The target is RNA pyrophosphohydrolase, and the binder is a 93-residue minibinder.

Target sequence: MEKKRYRPNVAAIVLSSNYPKKVEFFIAARSDVPDSWQFPQGGIDKGESPKEALLRELKEEIGTDKIEIIAEFPEWVSYDFPKKIAKKMYPYDGQTQKYFLVKLKPEAKIDLDTKEPEFNDYKFVPYKDLFHYVTFFKRPVYKKVLEYFKKEGYF
Starting binder sequence: RSKDEILMDAAEALDLMQKFVLNEEDLSLEEAMQYISEFASMFRIIKDDPDKETFEEIAEKILEALEKLAKKLNDPKVKEAYENFKKEMEELQ

The structures here are computer models, and the binding effects were predicted by scoring the modelled interfaces; nothing was measured.

Here's what T54V was predicted to do to this binder: it raised affinity. Residue 54 sits on the binder's third helix, where Thr54 lay against the target's Lys84 and Lys88. Val54 kept both contacts. The two side chains are nearly the same size, so the likely benefit was trading a hydroxyl for a methyl group that sits more comfortably against the aliphatic stretches of those lysines. T54V was carried forward into the reference.

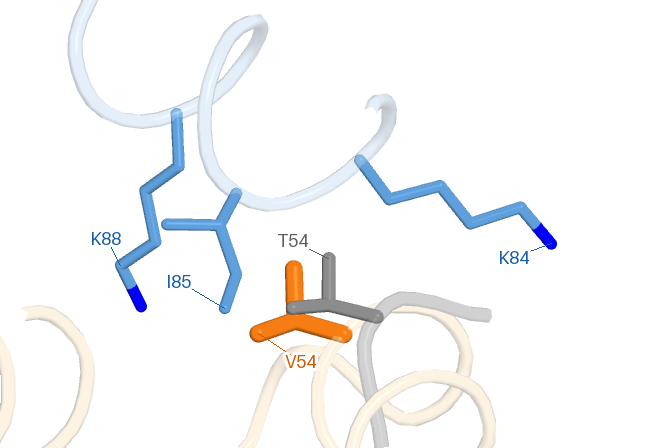
Close-up of T54V, with the old side chain in gray, the new one in orange and the target's Lys84, Ile85 and Lys88 in blue. These views use one predicted model apiece and draw its polar contacts as dashes; the description keeps to bonds found in a majority of the models.

If the binder underwent E12K/E31Q, its complex with the target was predicted to form less readily than that of the reference. On the first helix, Glu12 had packed on the target's Tyr79 and Phe137 and formed a salt bridge with its Lys138. Lys12 kept the packing but exchanged the salt bridge for a hydrogen bond to the target's Gln97. On the second helix, residue 31 stayed against Phe136 as either Glu or Gln. Placing a positive charge near Lys138 probably hurt, although the two mutations were not tested apart. The reference stayed as it was.

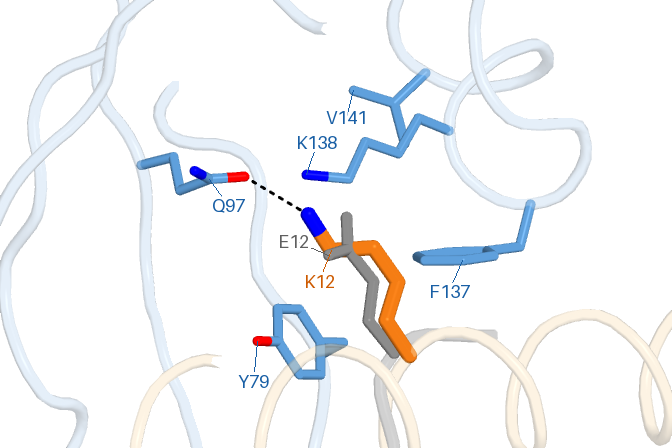
Close-up of E12K, with the target's Tyr79, Gln97, Phe137, Lys138 and Val141 drawn.

With R1V/E12P/E38Q applied, binding to the target was presumably much reduced, and the model no longer placed the binder with any confidence. In the reference, Arg1 touched the target's Asp32, and its backbone hydrogen-bonded to that residue. Glu12 held Lys138, while Glu38, on the second helix, packed on Thr135 and Phe136 and hydrogen-bonded to the backbone of Phe136 and Phe137. Proline fits poorly inside a helix, so E12P is a reasonable suspect, but the variant cannot divide the blame among its three mutations. None was kept.

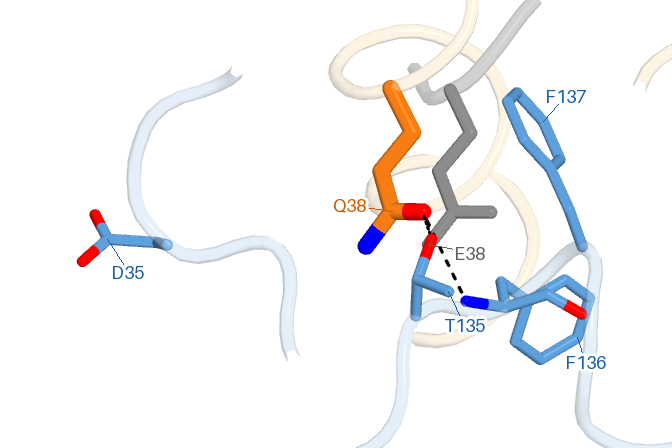
Close-up of E38Q, with the target's Asp35, Thr135, Phe136 and Phe137 drawn.

D4E/E57K was predicted to weaken binding severely, again without a dependable placement of the binder. Asp4, on the first helix, had formed a salt bridge with the target's Lys88 and packed on Met89. Glu57, on the third, had packed on Pro82 and Lys84 while its side chain hydrogen-bonded to the backbone of Lys83, Lys84 and Ile85. D4E preserves the charge, whereas E57K puts a positive group beside two target lysines. Repulsion there is a plausible cause, but the pair was tested only together. The reference did not change.

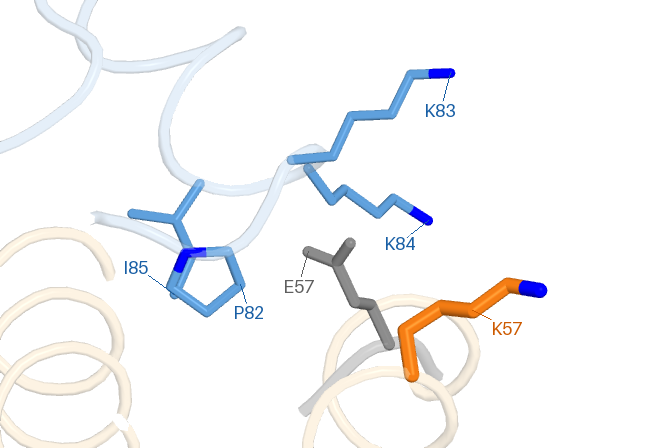
Close-up of E57K, with the target's Pro82, Lys83, Lys84 and Ile85 drawn.

Here is the call for F20Y/E38D: binding was predicted to be up. Tyr20, on the first helix, stayed against the target's Pro140, just as Phe20 had. Asp38 retained the hydrogen bonds to the backbone of Phe136 and Phe137 and packed on both rings, giving up Glu38's contact with Thr135. Elsewhere, binder Arg1 gained a salt bridge with the target's Asp32, though it also came close to the like-charged Arg30. Both mutations conserved the character of the original side chain, which may be why the contacts survived; which one helped is unknown. Both joined the reference.

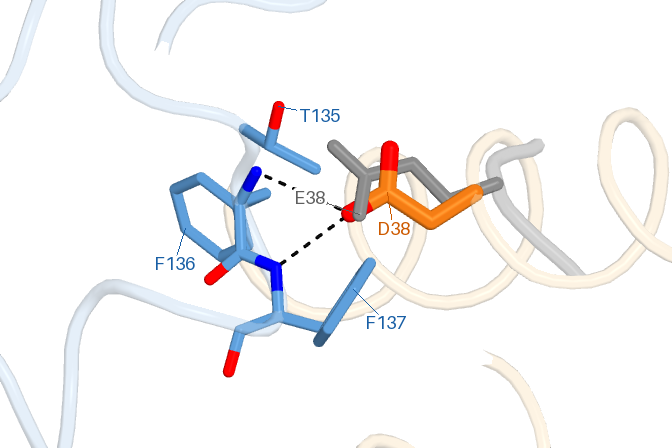
Close-up of E38D, with the target's Thr135, Phe136 and Phe137 drawn.

Here's what D9K/Q34K/E57R was predicted to do to this binder: it lowered affinity drastically, and the modelled pose was lost. Asp9, on the first helix, had paired with the target's Arg30 and packed on Phe137. Gln34, on the second, had rested on Phe136, and Glu57 had made its usual contacts with Pro82, Lys83, Lys84 and Ile85. All three mutations introduced positive charge, two of them in place of acids that faced basic target residues. Charge repulsion is the likely reason, though no single mutation can be singled out. The reference was retained.

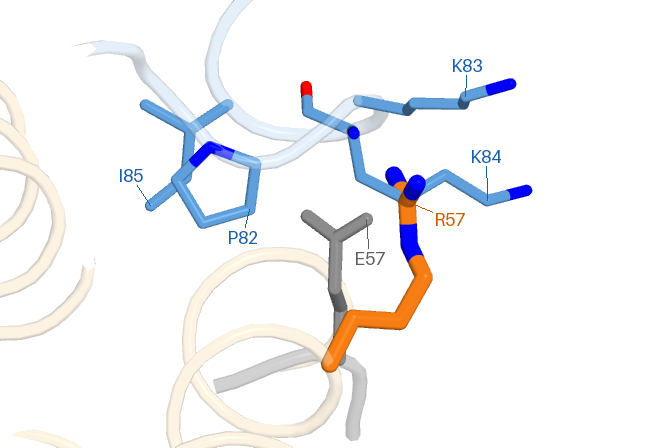
Close-up of E57R, with the variant laid onto the earlier design's pose and the target's Pro82, Lys83, Lys84 and Ile85 drawn.

If the binder underwent Y35M, its complex with the target was predicted to form less readily. Tyr35, on the second helix, had packed on both Phe136 and Phe137 of the target, while Met35 reached only Phe136. Binder residues 11, 16 and 19 on the first helix also lost contacts, with Tyr79, Val141 and the backbone of Ser78 respectively. The flexible methionine probably replaced the aromatic ring poorly against these phenylalanines. Tyr35 stayed in the reference.

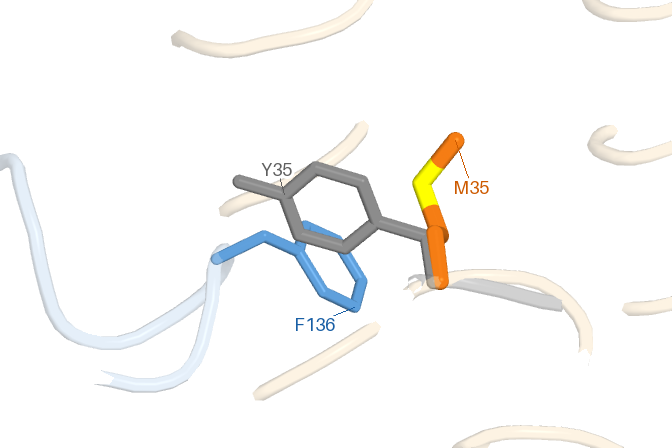
Close-up of Y35M, with the old binder laid onto the new pose and the target's Phe136 drawn.

With D9N/E53L/E57D applied, binding to the target was presumably far weaker. Asn9 lost the salt bridge to the target's Arg30 and was left with only marginal contacts. Leu53, on the third helix, likewise gave up Glu53's salt bridge with Lys84. The shorter Asp57 still reached the backbone of Lys84, but no longer that of Lys83 or Ile85, and its packing on Pro82 disappeared. Two lost charge pairs and a shortened acid all point the same way, but their shares cannot be separated. All three mutations were dropped.

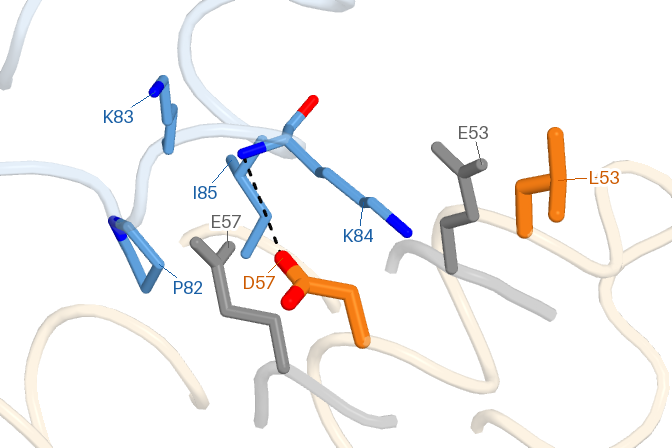
Close-up of E57D and E53L, with the target's Pro82, Lys83, Lys84 and Ile85 drawn.

D49E was predicted to have essentially no effect on binding. Asp49 lies in a loop, where it had formed a salt bridge with the target's Lys88; Glu49 made only slight contact with that lysine. Binder Arg1 also lost its salt bridge with Asp32. The flat result suggests that the loop's charge pair contributed little, although the contacts alone do not show why. The mutation was not carried forward at this point.

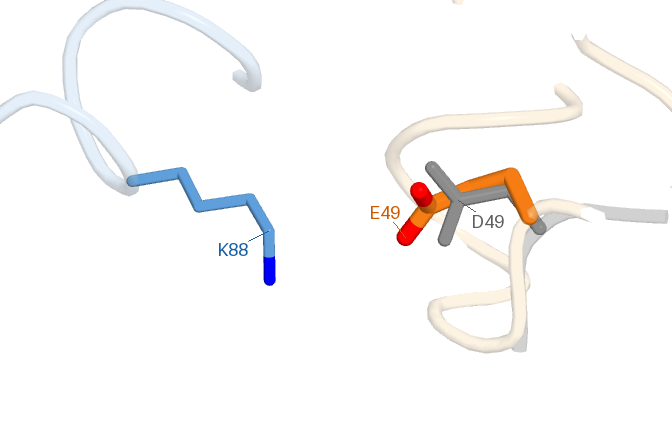
Close-up of D49E, with the target's Lys88 drawn.

Here is the call for L16N: binding was predicted to be up. On the first helix, Leu16 had packed on the target's Phe137 and Val141. Asn16 gave up that packing, and its side chain hydrogen-bonded to the backbone of Phe137 instead. Binder Tyr20, one helical turn along, picked up contact with Val141. A small polar side chain that can satisfy exposed backbone seems to have suited this spot better than a greasy one. L16N was added to the reference.

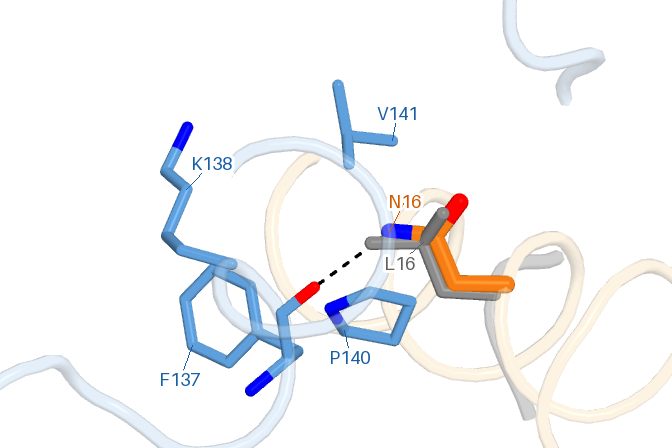
Close-up of L16N, with the target's Phe137, Lys138, Pro140 and Val141 drawn.

Here's what E57W was predicted to do to this binder: it lowered affinity. Trp57 still packed on the target's Pro82 and Lys84, but it lost every hydrogen bond that Glu57 had made to the backbone of Lys83, Lys84 and Ile85. Nearby, binder Val54 let go of Lys84 and Lys61 let go of Pro82. The ring probably could not replace the acid's hydrogen bonding and charge. Because this mutation was tested alone, it is the clearest evidence for Glu57, which remained in the reference.

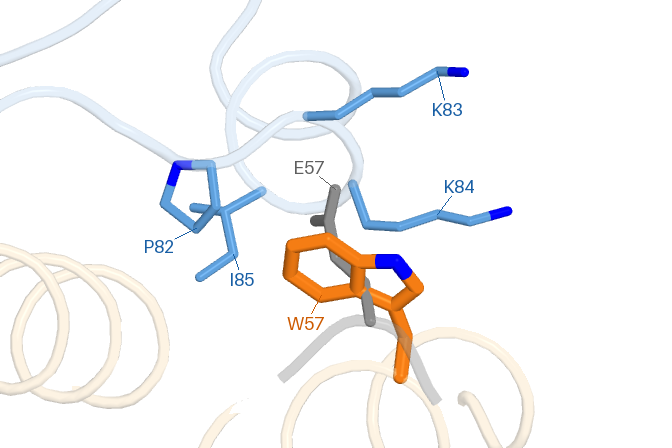
Close-up of E57W, with the target's Pro82, Lys83, Lys84 and Ile85 drawn.

If the binder underwent Y20R, its complex with the target was predicted to form less readily. Tyr20 had packed on the target's Pro140 and Val141; Arg20 made neither contact and only grazed Phe136. Some interactions appeared elsewhere, including a salt bridge between binder Asp4 and Lys88, but they evidently did not compensate in the prediction. A charged, flexible chain was probably a poor substitute for an aromatic ring on this nonpolar patch. The reference kept Tyr20.

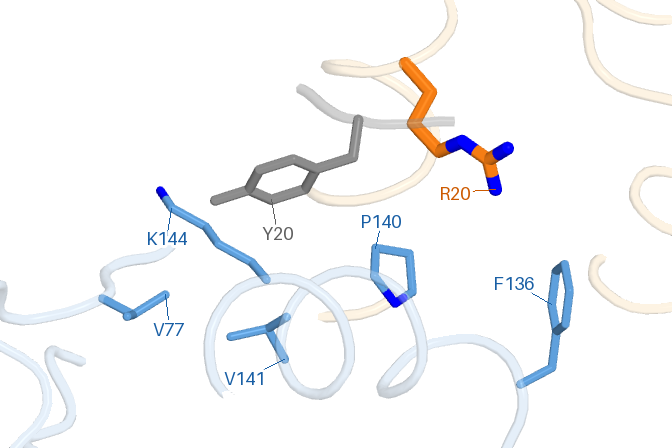
Close-up of Y20R, with the target's Val77, Phe136, Pro140, Val141 and Lys144 drawn.

With N16W applied, binding to the target was presumably reduced by a wide margin. Trp16 packed on the target's Val77, Pro140 and Val141, more hydrophobic contact than Asn16 had offered, but the hydrogen bond to the backbone of Phe137 was gone. Binder Ala11 also lost Tyr79. The indole was probably too bulky for a position that had favored a small polar residue. Asn16 was retained.

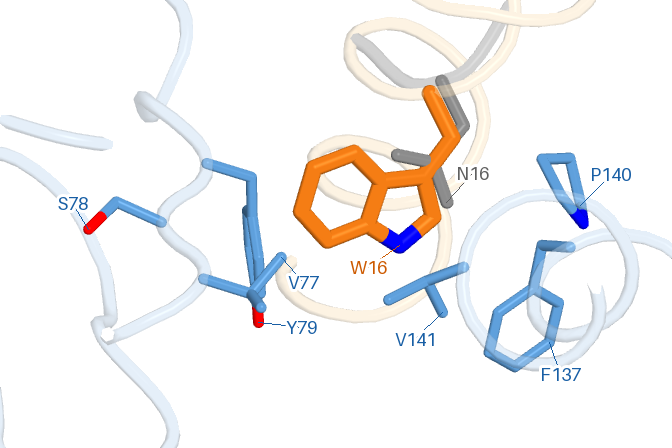
Close-up of N16W, with the target's Val77, Ser78, Tyr79, Phe137, Pro140 and Val141 drawn.

E5R/M33I/D49E was predicted to improve binding. On the first helix, Glu5 had sat close to the target's Asp32, two like charges facing each other; Arg5 instead formed a salt bridge with Glu118. Residue 33, on the second helix, had no steady target contact as either Met or Ile. D49E again gave up the salt bridge with Lys88, a change that had been neutral on an earlier reference. The charge reversal at position 5 is therefore the likeliest source of the gain, but it was never tested alone. All three mutations entered the reference.

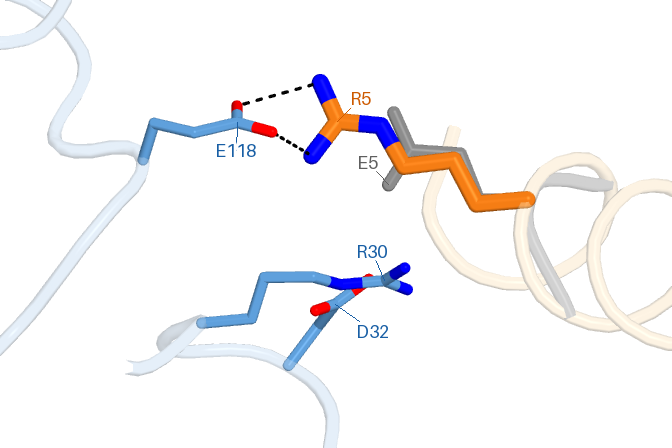
Close-up of E5R, with the target's Arg30, Asp32 and Glu118 drawn.

Here is the call for Y20I: binding was predicted to be down. Ile20 made no lasting contact with the target, so the packing of Tyr20 on Pro140 and Val141 was lost. Binder residues 12 and 13 also came away from Phe137. Isoleucine is hydrophobic but smaller than tyrosine and not aromatic, so it probably left this patch uncovered. Tyr20 stayed.

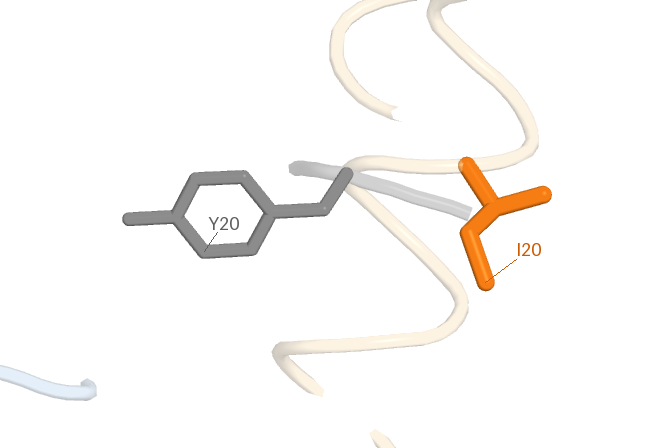
Close-up of Y20I, with the old binder laid onto the new pose and no target residue near enough to be drawn.

Here's what Q34G was predicted to do to this binder: it left affinity about unchanged. Gln34, on the second helix, had no steady contact in the current reference, and Gly34 only brushed the target's Phe136. Other contacts shifted in both directions: binder Glu31 gained a salt bridge with Lys143, while Phe39 lost its packing on Phe136. With so little resting on this side chain, its removal plausibly cost little. The reference kept Gln34.

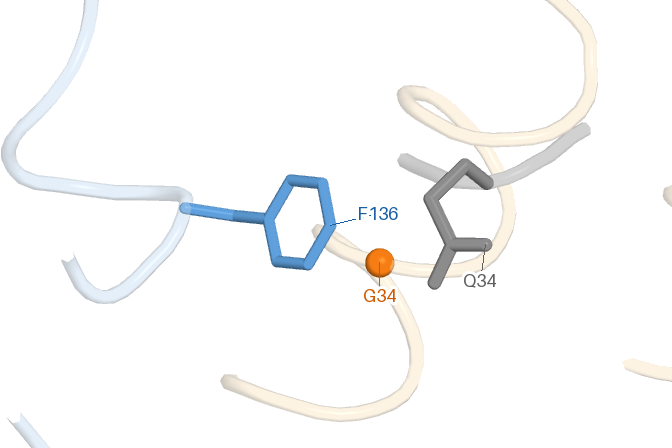
Close-up of Q34G, with the target's Phe136 drawn.

If the binder underwent I58L, its complex with the target was predicted to form about as readily as before. On the third helix, Leu58 packed on the target's Ile85 just as Ile58 had. Binder Val54 shifted from Lys88 toward Ile85. The two side chains are isomers with the same hydrophobic character, which probably explains the tie. I58L was not adopted.

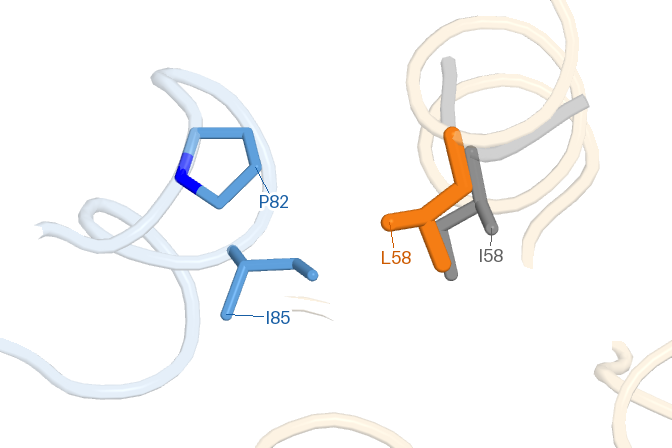
Close-up of I58L, with the target's Pro82 and Ile85 drawn.

The best design overall was therefore the variant that introduced E5R/M33I/D49E, which also carried T54V, F20Y, E38D and L16N. Its binding was predicted to be far better than that of the starting design.

Final binder sequence: RSKDRILMDAAEALDNMQKYVLNEEDLSLEEAIQYISDFASMFRIIKDEPDKEVFEEIAEKILEALEKLAKKLNDPKVKEAYENFKKEMEELQ

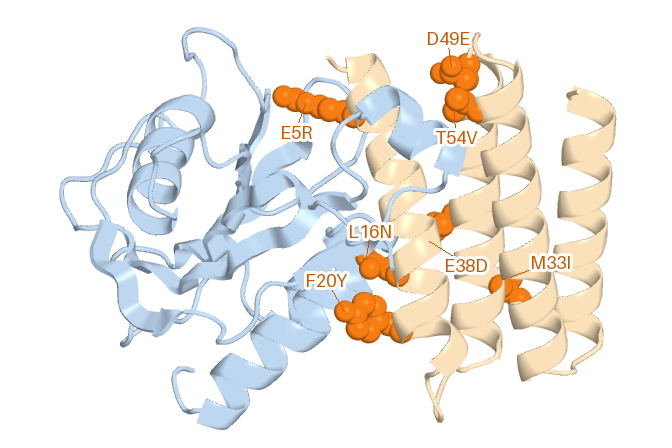
The whole final complex, with the target in pale blue, the binder in pale orange and the side chains that differ from the start shown as orange spheres.

Taken together, the predictions favor a binder that matches this target's mix of basic residues, exposed backbone and hydrophobic surface. On the third helix, position 57 favored glutamate, which packs beside Pro82 and hydrogen-bonds to the backbone of Lys83 and Lys84. Tryptophan was worse there on its own, and lysine, arginine and aspartate all appeared in variants that failed badly. Nearby, valine was the better choice at 54, and position 58 accepted either isoleucine or leucine against Ile85.

On the first helix, the predictions favor acids at 9 and 12, facing Arg30 and Lys138, though every test of those positions included other mutations. Position 16 called for a small polar residue that reaches the backbone of Phe137; leucine was worse and tryptophan much worse. Position 20 favored tyrosine over arginine or isoleucine against Pro140 and Val141. Arginine at 5, pairing with Glu118, looks useful but remains unisolated.

On the second helix, tyrosine at 35 suited the Phe136 and Phe137 surface better than methionine, and aspartate at 38 can hydrogen-bond to the backbone there, although its own share of the gain is unknown. Positions 34 and 49 looked forgiving of the single changes tried. The main things to avoid are positive charge facing the target's lysines and arginines, proline within a contacting helix, and extra hydrophobic bulk bought at the cost of a hydrogen bond to the target's backbone.